Designing a helical minibinder against a DUF4783 domain-containing protein

The surface our binder covers is a face of beta strands, with a little of the adjoining loops, on a DUF4783 domain-containing protein. Aromatic and aliphatic side chains lie here alongside arginines, lysines and glutamates. The binder, a minibinder of 69 residues, lays two helices across this face.

Target sequence: MVRSLFLLIISLSSLYSPNAYQADIIDDLSSYFRSGNAKEVAKNFASTIELIIVDEEDVYSKAQGEQILKDFFTKHPPVKASIFHKINTNPNYRFGVISLTTSKENFRVSVTMKKFNNNFQITELRIEAAKD

Starting binder sequence: DEEEEEKEKKINLYIYLIFYGIKKLIKAIRELAAAGAGSAEEEELIEDIENIIKMIIDLIKELIELLNQ

The predicted pose of the binder on its target:
Amino acid sequence: MVRSLFLLIISLSSLYSPNAYQADIIDDLSSYFRSGNAKEVAKNFASTIELIIVDEEDVYSKAQGEQILKDFFTKHPPVKASIFHKINTNPNYRFGVISLTTSKENFRVSVTMKKFNNNFQITELRIEAAKD
Amino acid sequence: DEEEEEKEKKINLYIYLIFYGIKKLIKAIRELAAAGAGSAEEEELIEDIENIIKMIIDLIKELIELLNQ
Repeated sequence: MVRSLFLLIISLSSLYSPNAYQADIIDDLSSYFRSGNAKEVAKNFASTIELIIVDEEDVYSKAQGEQILKDFFTKHPPVKASIFHKINTNPNYRFGVISLTTSKENFRVSVTMKKFNNNFQITELRIEAAKD
Repeated sequence: DEEEEEKEKKINLYIYLIFYGIKKLIKAIRELAAAGAGSAEEEELIEDIENIIKMIIDLIKELIELLNQ
């Protein structure tokens, strides 16, 4: 009984390794884009964020960015999201490109993240029409 | 040929992303030139520039691999 519990704990620990599990925040963001979950995306925003949506660029607060993203998902309900490219070789930087399919139009989402106090936060989010 | 069209779209996307990275690099260099010597802003911008260069190199490697297929 104790031996079986010990083996189970070791097995669970390998599944929940913080460094290995946390290595791919871009996969989490892709999932949030697929579900249209603006709140979960925005939890990862820096306090100020450069947001470029369909050629409209400005710097916003975290709360303003969340609302703008909610509006985008309302106008463009997501159907599918997949990762085109990720850069995670830098310890303080993440870059990802997500292909976002909506009911009427496809988009390309570029995410730039920097590490602040051991947490990756989105500093730039670019959503542009994918004509292809 | 659909397979060749998909490859061409990927090539064009990587080219776009490389130019986007170069644009970010130029902006960061301009901001560094405006920053005060020895400031926290200078140090952060130097780190940003290094990371942007690494991003551009990674994208170029991906493009080269794709072109060699």

At the start, the binder's first helix sets Leu13, Tyr14 and Leu17 around target Phe84, rests Tyr20 on target Phe95 and Arg126, and pairs Lys24 and Lys27 with target glutamates. The second helix runs past target Lys114, Tyr93, Ile87 and His85.

Each variant is compared with the parent, the best design so far, and a swap is kept only if it improves on it. All structures and outcomes here are computed predictions, not measurements.

We begin with Lys54→Gln in the second helix. So, this variant versus the parent: they are predicted to bind about the same. The lysine only grazes target Asn90, and the glutamine only grazes target Thr89. Elsewhere, binder Leu59 gains packing against target Ile87, while binder Asp58 loses its hydrogen bond to target His85. Position 54 seems too peripheral for this change to matter, and lysine stays.

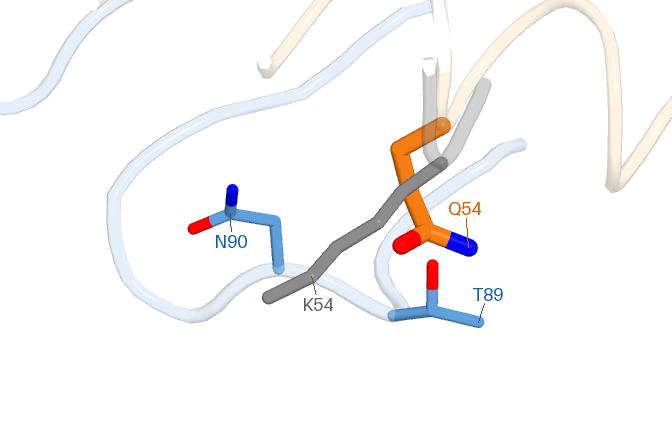
Lys54→Gln, with the old side chain in gray, the new one in orange, and target Thr89 and Asn90 in blue. In every panel, a dashed line is a polar contact in that particular model; some don't hold up in repeat predictions, and the text doesn't count them.

The interaction between the target and the Leu59→Tyr variant is predicted to suffer. This second-helix leucine lies against target His85, whereas the tyrosine variant cannot be placed with confidence. A larger, more polar side chain may fit poorly here, though there are no reliable contacts to confirm it.

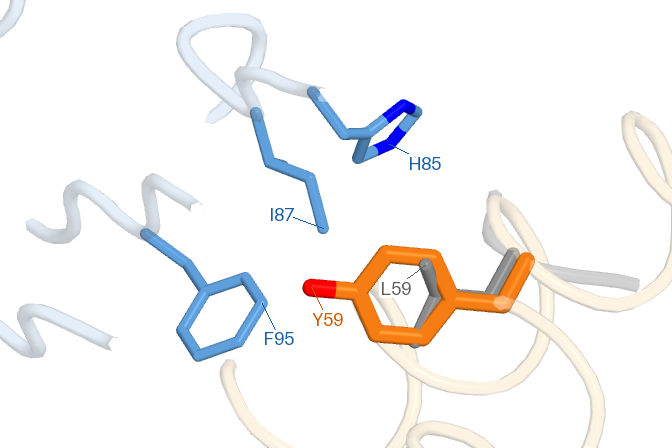
Leu59→Tyr, with the variant laid onto the parent's pose, beside target His85, Ile87 and Phe95.

Think of Met55→Phe, a turn earlier on that helix, as a predicted downgrade to binding. Methionine nestles against target Ile87 and Phe95, and with phenylalanine the binding pose becomes uncertain. Both are hydrophobic, so shape is the likelier problem: a flexible chain can bend into a space that a rigid ring cannot.

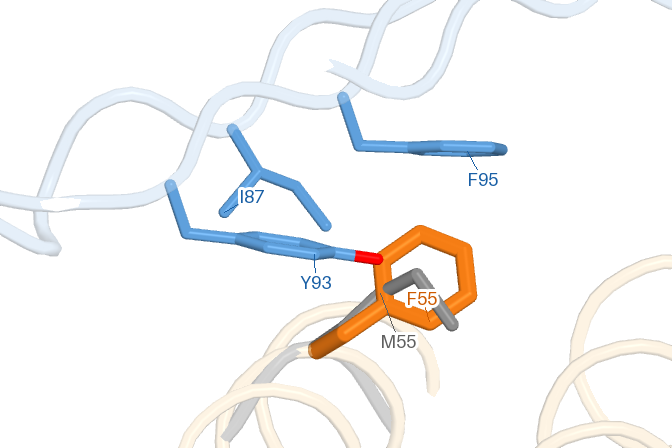
Met55→Phe, with the variant laid onto the parent's pose, beside target Ile87, Tyr93 and Phe95.

Now Met55→Ala versus the parent: predicted binding is about the same. Alanine merely brushes target Ile87 and Tyr93, and binder Tyr20 also loses its packing against target Phe95. Taken with the phenylalanine result, this suggests that position 55 tolerates lost bulk better than added bulk. Methionine is retained.

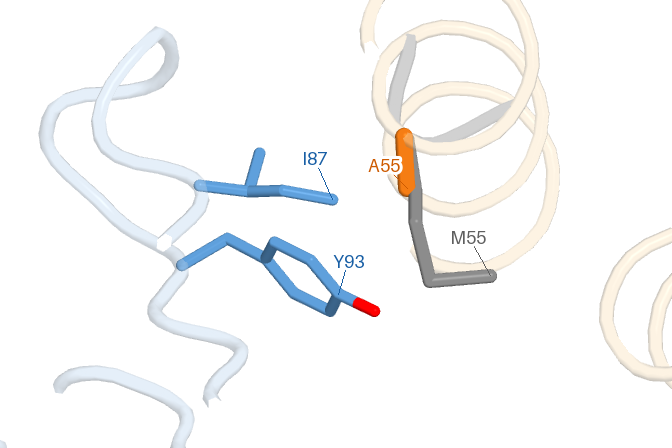
Met55→Ala, with the parent laid onto the new pose, beside target Ile87 and Tyr93.

With Tyr16→Asp, in the first helix, the modelled interaction benefits. Tyrosine leans on target Glu128 and hydrogen-bonds to it. Aspartate instead packs against target Arg108 and forms salt bridges with Arg108 and Arg126, which apparently outweigh the cost of sitting near the negative Glu128.

Other contacts appear too: binder Tyr20 packs against target Ser110, binder Lys24 hydrogen-bonds to target Thr112, and binder Glu44 packs against target Lys114. Notice that a residue can make respectable contacts while leaving nearby charges unused. This variant becomes the parent.

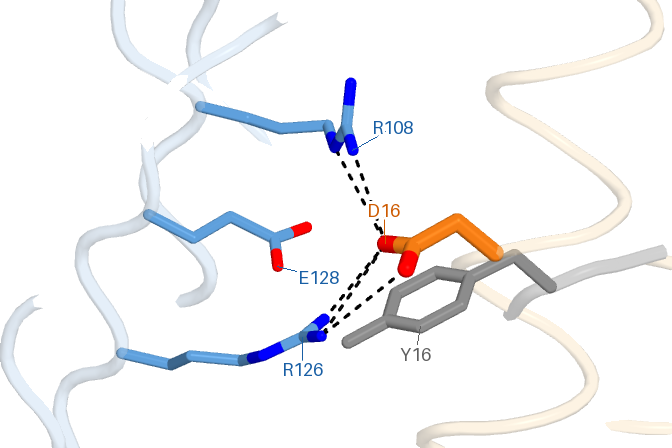
Tyr16→Asp with target Arg108, Arg126 and Glu128.

Think of Tyr20→His, one turn along, as a downgrade to predicted binding. Tyrosine lies against target Phe95, Ser110 and Arg126 and hydrogen-bonds to Glu124. The smaller histidine engages only Arg126, through packing and a hydrogen bond. Binder Met55 gains contact with target Tyr93, while binder Glu44 loses its packing against target Lys114. Histidine probably lacks the reach to span this site.

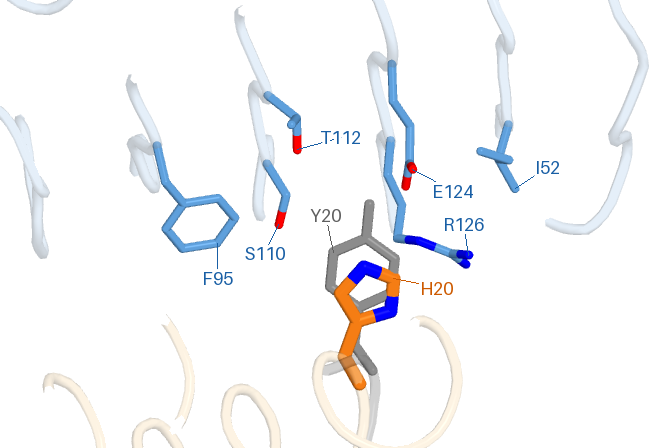
Tyr20→His among target residues including Phe95, Ser110, Glu124 and Arg126.

So, Asp16→Trp versus the parent: the variant is expected to bind more weakly. No dependable pose emerges, so we can reason only from chemistry. Tryptophan has no charge with which to replace the aspartate's salt bridges to target Arg108 and Arg126, and it brings a bulky ring into a polar patch.

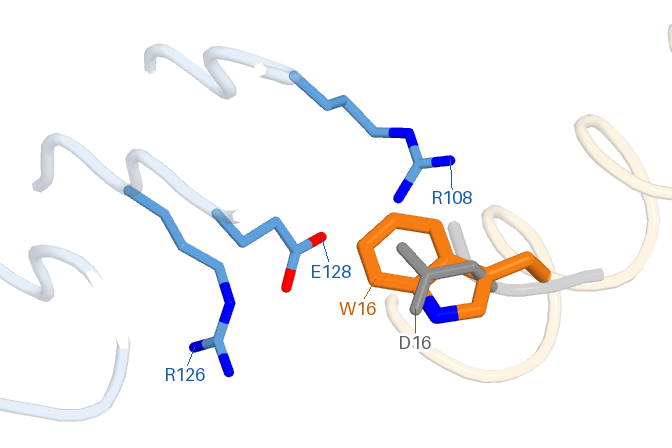
Asp16→Trp with target Arg108, Arg126 and Glu128.

The computed interaction between the target and the Asn12→Asp variant is essentially unaffected. Neither side chain at this first-helix position keeps a steady contact with the target, and the only loss is the packing of binder Glu44 against target Lys114. An added negative charge seems to offer little without a partner, and the swap is not kept.

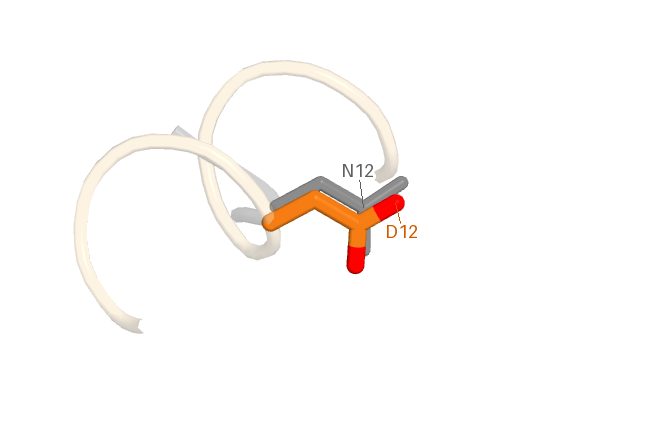
Asn12→Asp, with no target residue close enough to be drawn.

Think of Asp16→Glu as a predicted downgrade. Glutamate keeps the salt bridge to target Arg108 but not the one to Arg126, and binder Glu44 again loses its packing. The charge is unchanged and the side chain is just one methylene longer, which suggests that the shorter aspartate holds its carboxylate where both arginines can share it.

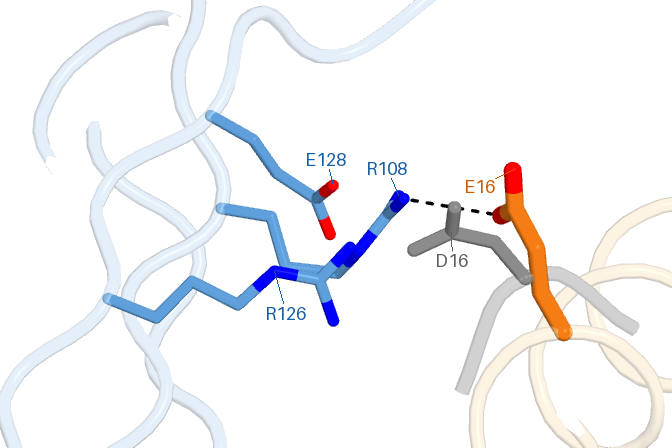
Asp16→Glu with target Arg108, Arg126 and Glu128.

Next, Leu17→Pro versus the parent: predicted binding is far weaker. Leucine sits in the middle of the first helix, against target Phe84 and Val97, and the proline variant has no trustworthy pose. Proline lacks the backbone amide hydrogen that a helix relies on, so it probably distorts the helix as well as removing hydrophobic contact.

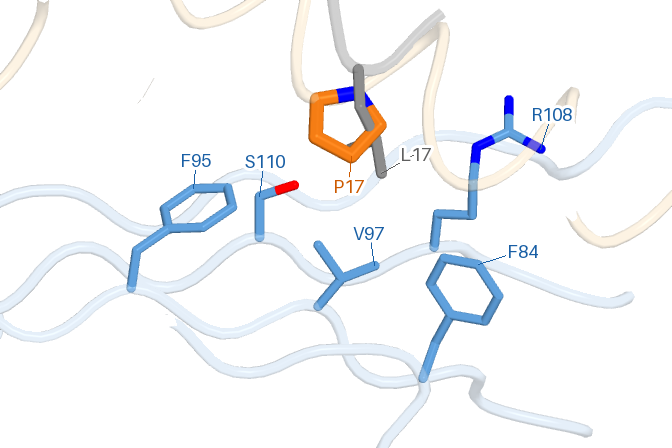
Leu17→Pro among target residues including Phe84, Phe95 and Val97.

The interaction with the Tyr20→Trp variant is predicted to suffer. Tryptophan rests on target Glu124 and Arg126, but gives up tyrosine's hydrogen bond to Glu124 and its packing against Phe95 and Ser110. Binder Lys10 gains contact with target Phe84, yet binder Lys24 and Asp58 lose their hydrogen bonds to target Thr112 and His85, and binder Glu44 loses its packing. Such scattered changes suggest that the larger ring shifts how the binder sits.

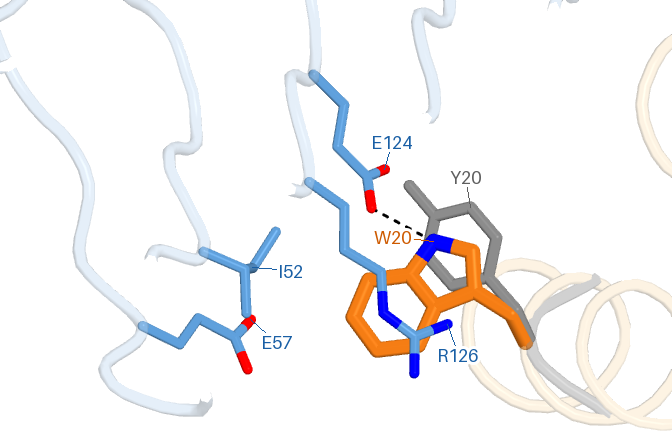
Tyr20→Trp, with the parent laid onto the new pose, beside target Ile52, Glu57, Glu124 and Arg126.

Think of Lys24→His as a large downgrade to predicted binding. This first-helix lysine forms a salt bridge with target Glu124 and a hydrogen bond to Thr112. The variant cannot be positioned reliably, but histidine is shorter and mostly uncharged at neutral pH, so it is unlikely to do the same job.

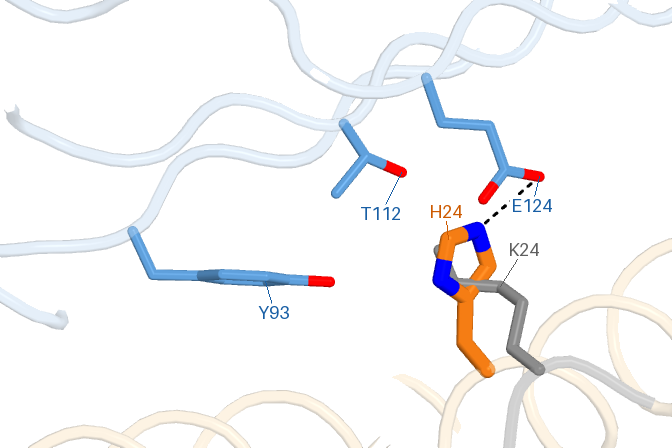
Lys24→His with target Tyr93, Thr112 and Glu124.

So, Leu13→Ile versus the parent: the variant is predicted to bind far more tightly. Both isomers reach from the first helix to target Phe84 and Arg108, and binder Glu44 loses its packing against target Lys114, so the contacts do not explain the gain. Isoleucine branches closer to the backbone and might fit this surface more snugly, but that is conjecture. The new parent carries Leu13→Ile + Tyr16→Asp.

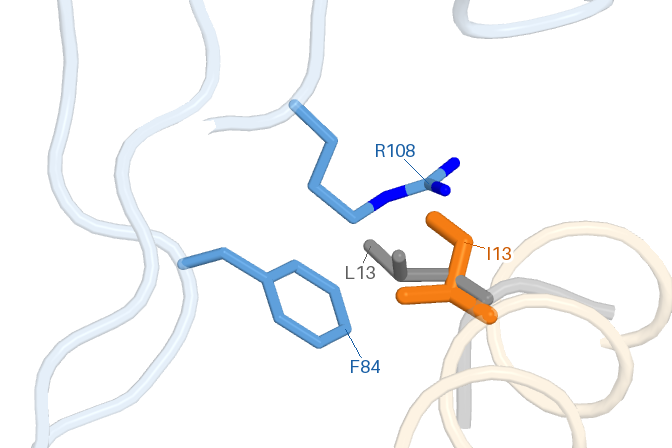
Leu13→Ile with target Phe84 and Arg108.

When Tyr20→His is made in this parent, the modelled interaction suffers greatly. Histidine again holds only target Arg126, abandoning Phe95, Ser110 and Glu124. New packing of binder Lys24 against target Glu124, and of binder Leu59 against target His85, does not compensate. Seeing a loss in both backgrounds strengthens the inference that tyrosine's reach matters.

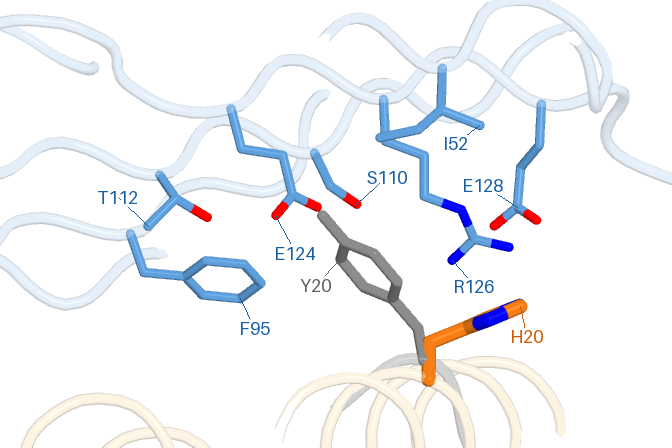
Tyr20→His among target residues including Phe95, Ser110, Glu124, Arg126 and Glu128.

Think of Asn12→Asp, also repeated in this parent, as roughly neutral for predicted binding. As before, neither asparagine nor aspartate finds a lasting partner on the target, so the position appears to lie outside the working interface. Asparagine stays.

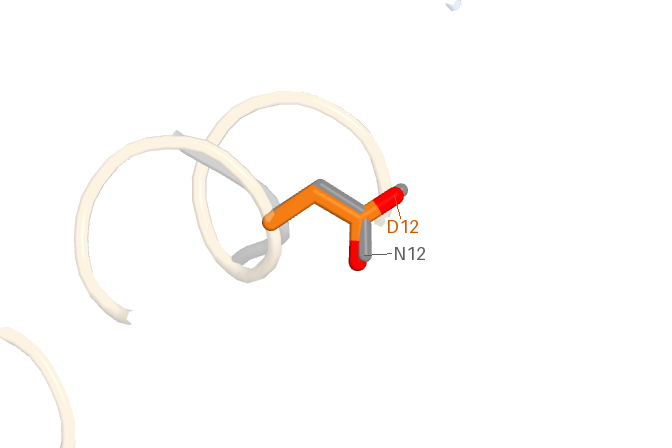
Asn12→Asp, with no target residue near enough to appear.

Now Lys27→Arg versus the parent: they are expected to bind about equally. In this parent the lysine, further along the first helix, already forms salt bridges with target Glu50 and Glu57. Arginine keeps these and also reaches Glu124. That glutamate is already paired with binder Lys24, which may be why the extra bridge adds little. Lysine is retained.

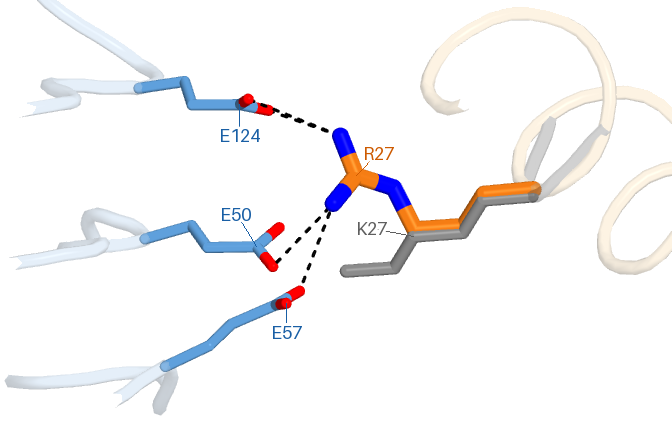
Lys27→Arg with target Glu50, Glu57 and Glu124.

The interaction between the target and the Tyr20→Arg variant is predicted to suffer badly. Arginine hydrogen-bonds to target Ser110, lies against Arg126 and pairs with Glu128, but it loses tyrosine's contacts with Phe95 and Glu124 and puts a positive charge beside target Arg108 and Arg126. Binder Asp16 also loses its bridge to target Arg126, and binder Lys27 its bridges to target Glu50 and Glu57. The likely lesson is that a new ion pair cannot pay for upsetting the charge network around it.

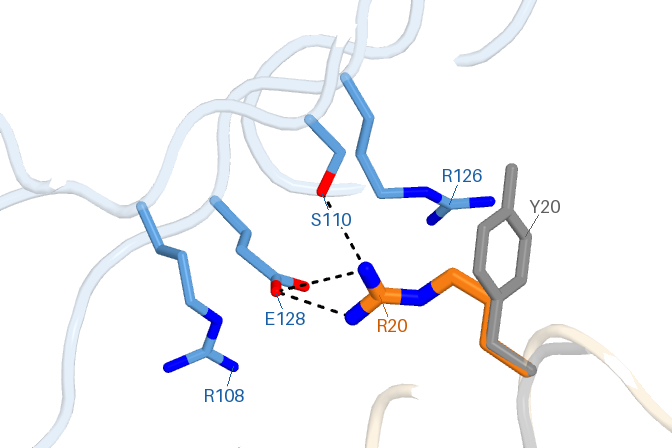
Tyr20→Arg, with the parent laid onto the new pose, beside target Arg108, Ser110, Arg126 and Glu128.

Think of Asn51→Trp, in the second helix, as a predicted upgrade to binding. Asparagine hydrogen-bonds to target Asn90 and rests on Tyr93. Tryptophan trades that hydrogen bond for broad packing across target Asn90, Tyr93, Phe95 and Thr112. Nearby, binder Asp48 gains hydrogen bonding to target Tyr93, partly involving the backbone, and binder Glu44 regains its packing against target Lys114. This partly aromatic patch seems to have room for a large ring, and the swap is kept.

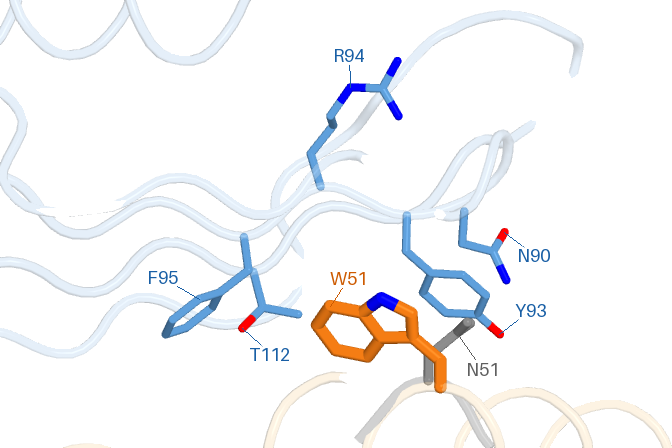
Asn51→Trp with target Asn90, Tyr93, Arg94, Phe95 and Thr112.

The best design overall is therefore Leu13→Ile + Tyr16→Asp + Asn51→Trp. It is predicted to bind far better than the starting design, and its interface is modelled with confidence.

Final binder sequence: DEEEEEKEKKINIYIDLIFYGIKKLIKAIRELAAAGAGSAEEEELIEDIEWIIKMIIDLIKELIELLNQ

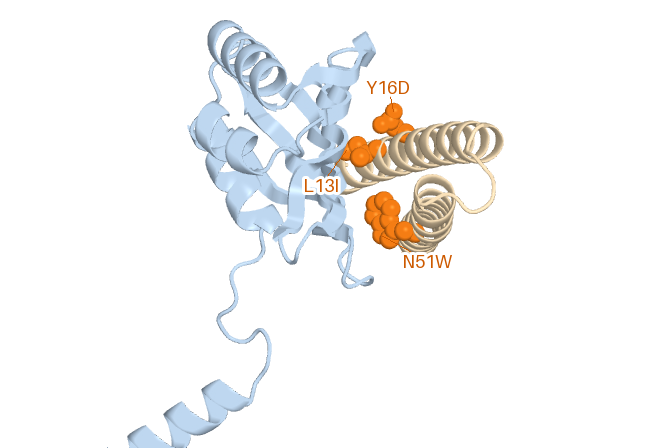
The whole final complex, with the target in pale blue, the binder in pale orange, and the changed side chains Ile13, Asp16 and Trp51 as orange spheres.

What, then, does this target want from a binder? Along the first helix, the predictions favor hydrophobic side chains around target Phe84, with isoleucine at binder position 13 and leucine at 17. They favor a short acid at 16 to pair with target Arg108 and Arg126, and tyrosine at 20 to combine packing against target Phe95 with a hydrogen bond to Glu124. Facing the target's glutamates, they favor lysine at 24 and accept either lysine or arginine at 27. On the second helix, they favor tryptophan at 51, spread over target Tyr93 and Phe95.

Binder positions 12 and 54 seem indifferent to the swaps tried, and 55 tolerates alanine. The predictions argue against phenylalanine at 55, tyrosine at 59, proline at 17 and histidine at 24, against replacing Asp16 with a longer or bulkier residue, and against exchanging Tyr20 for histidine, tryptophan or a positive charge that would sit beside the target's arginines.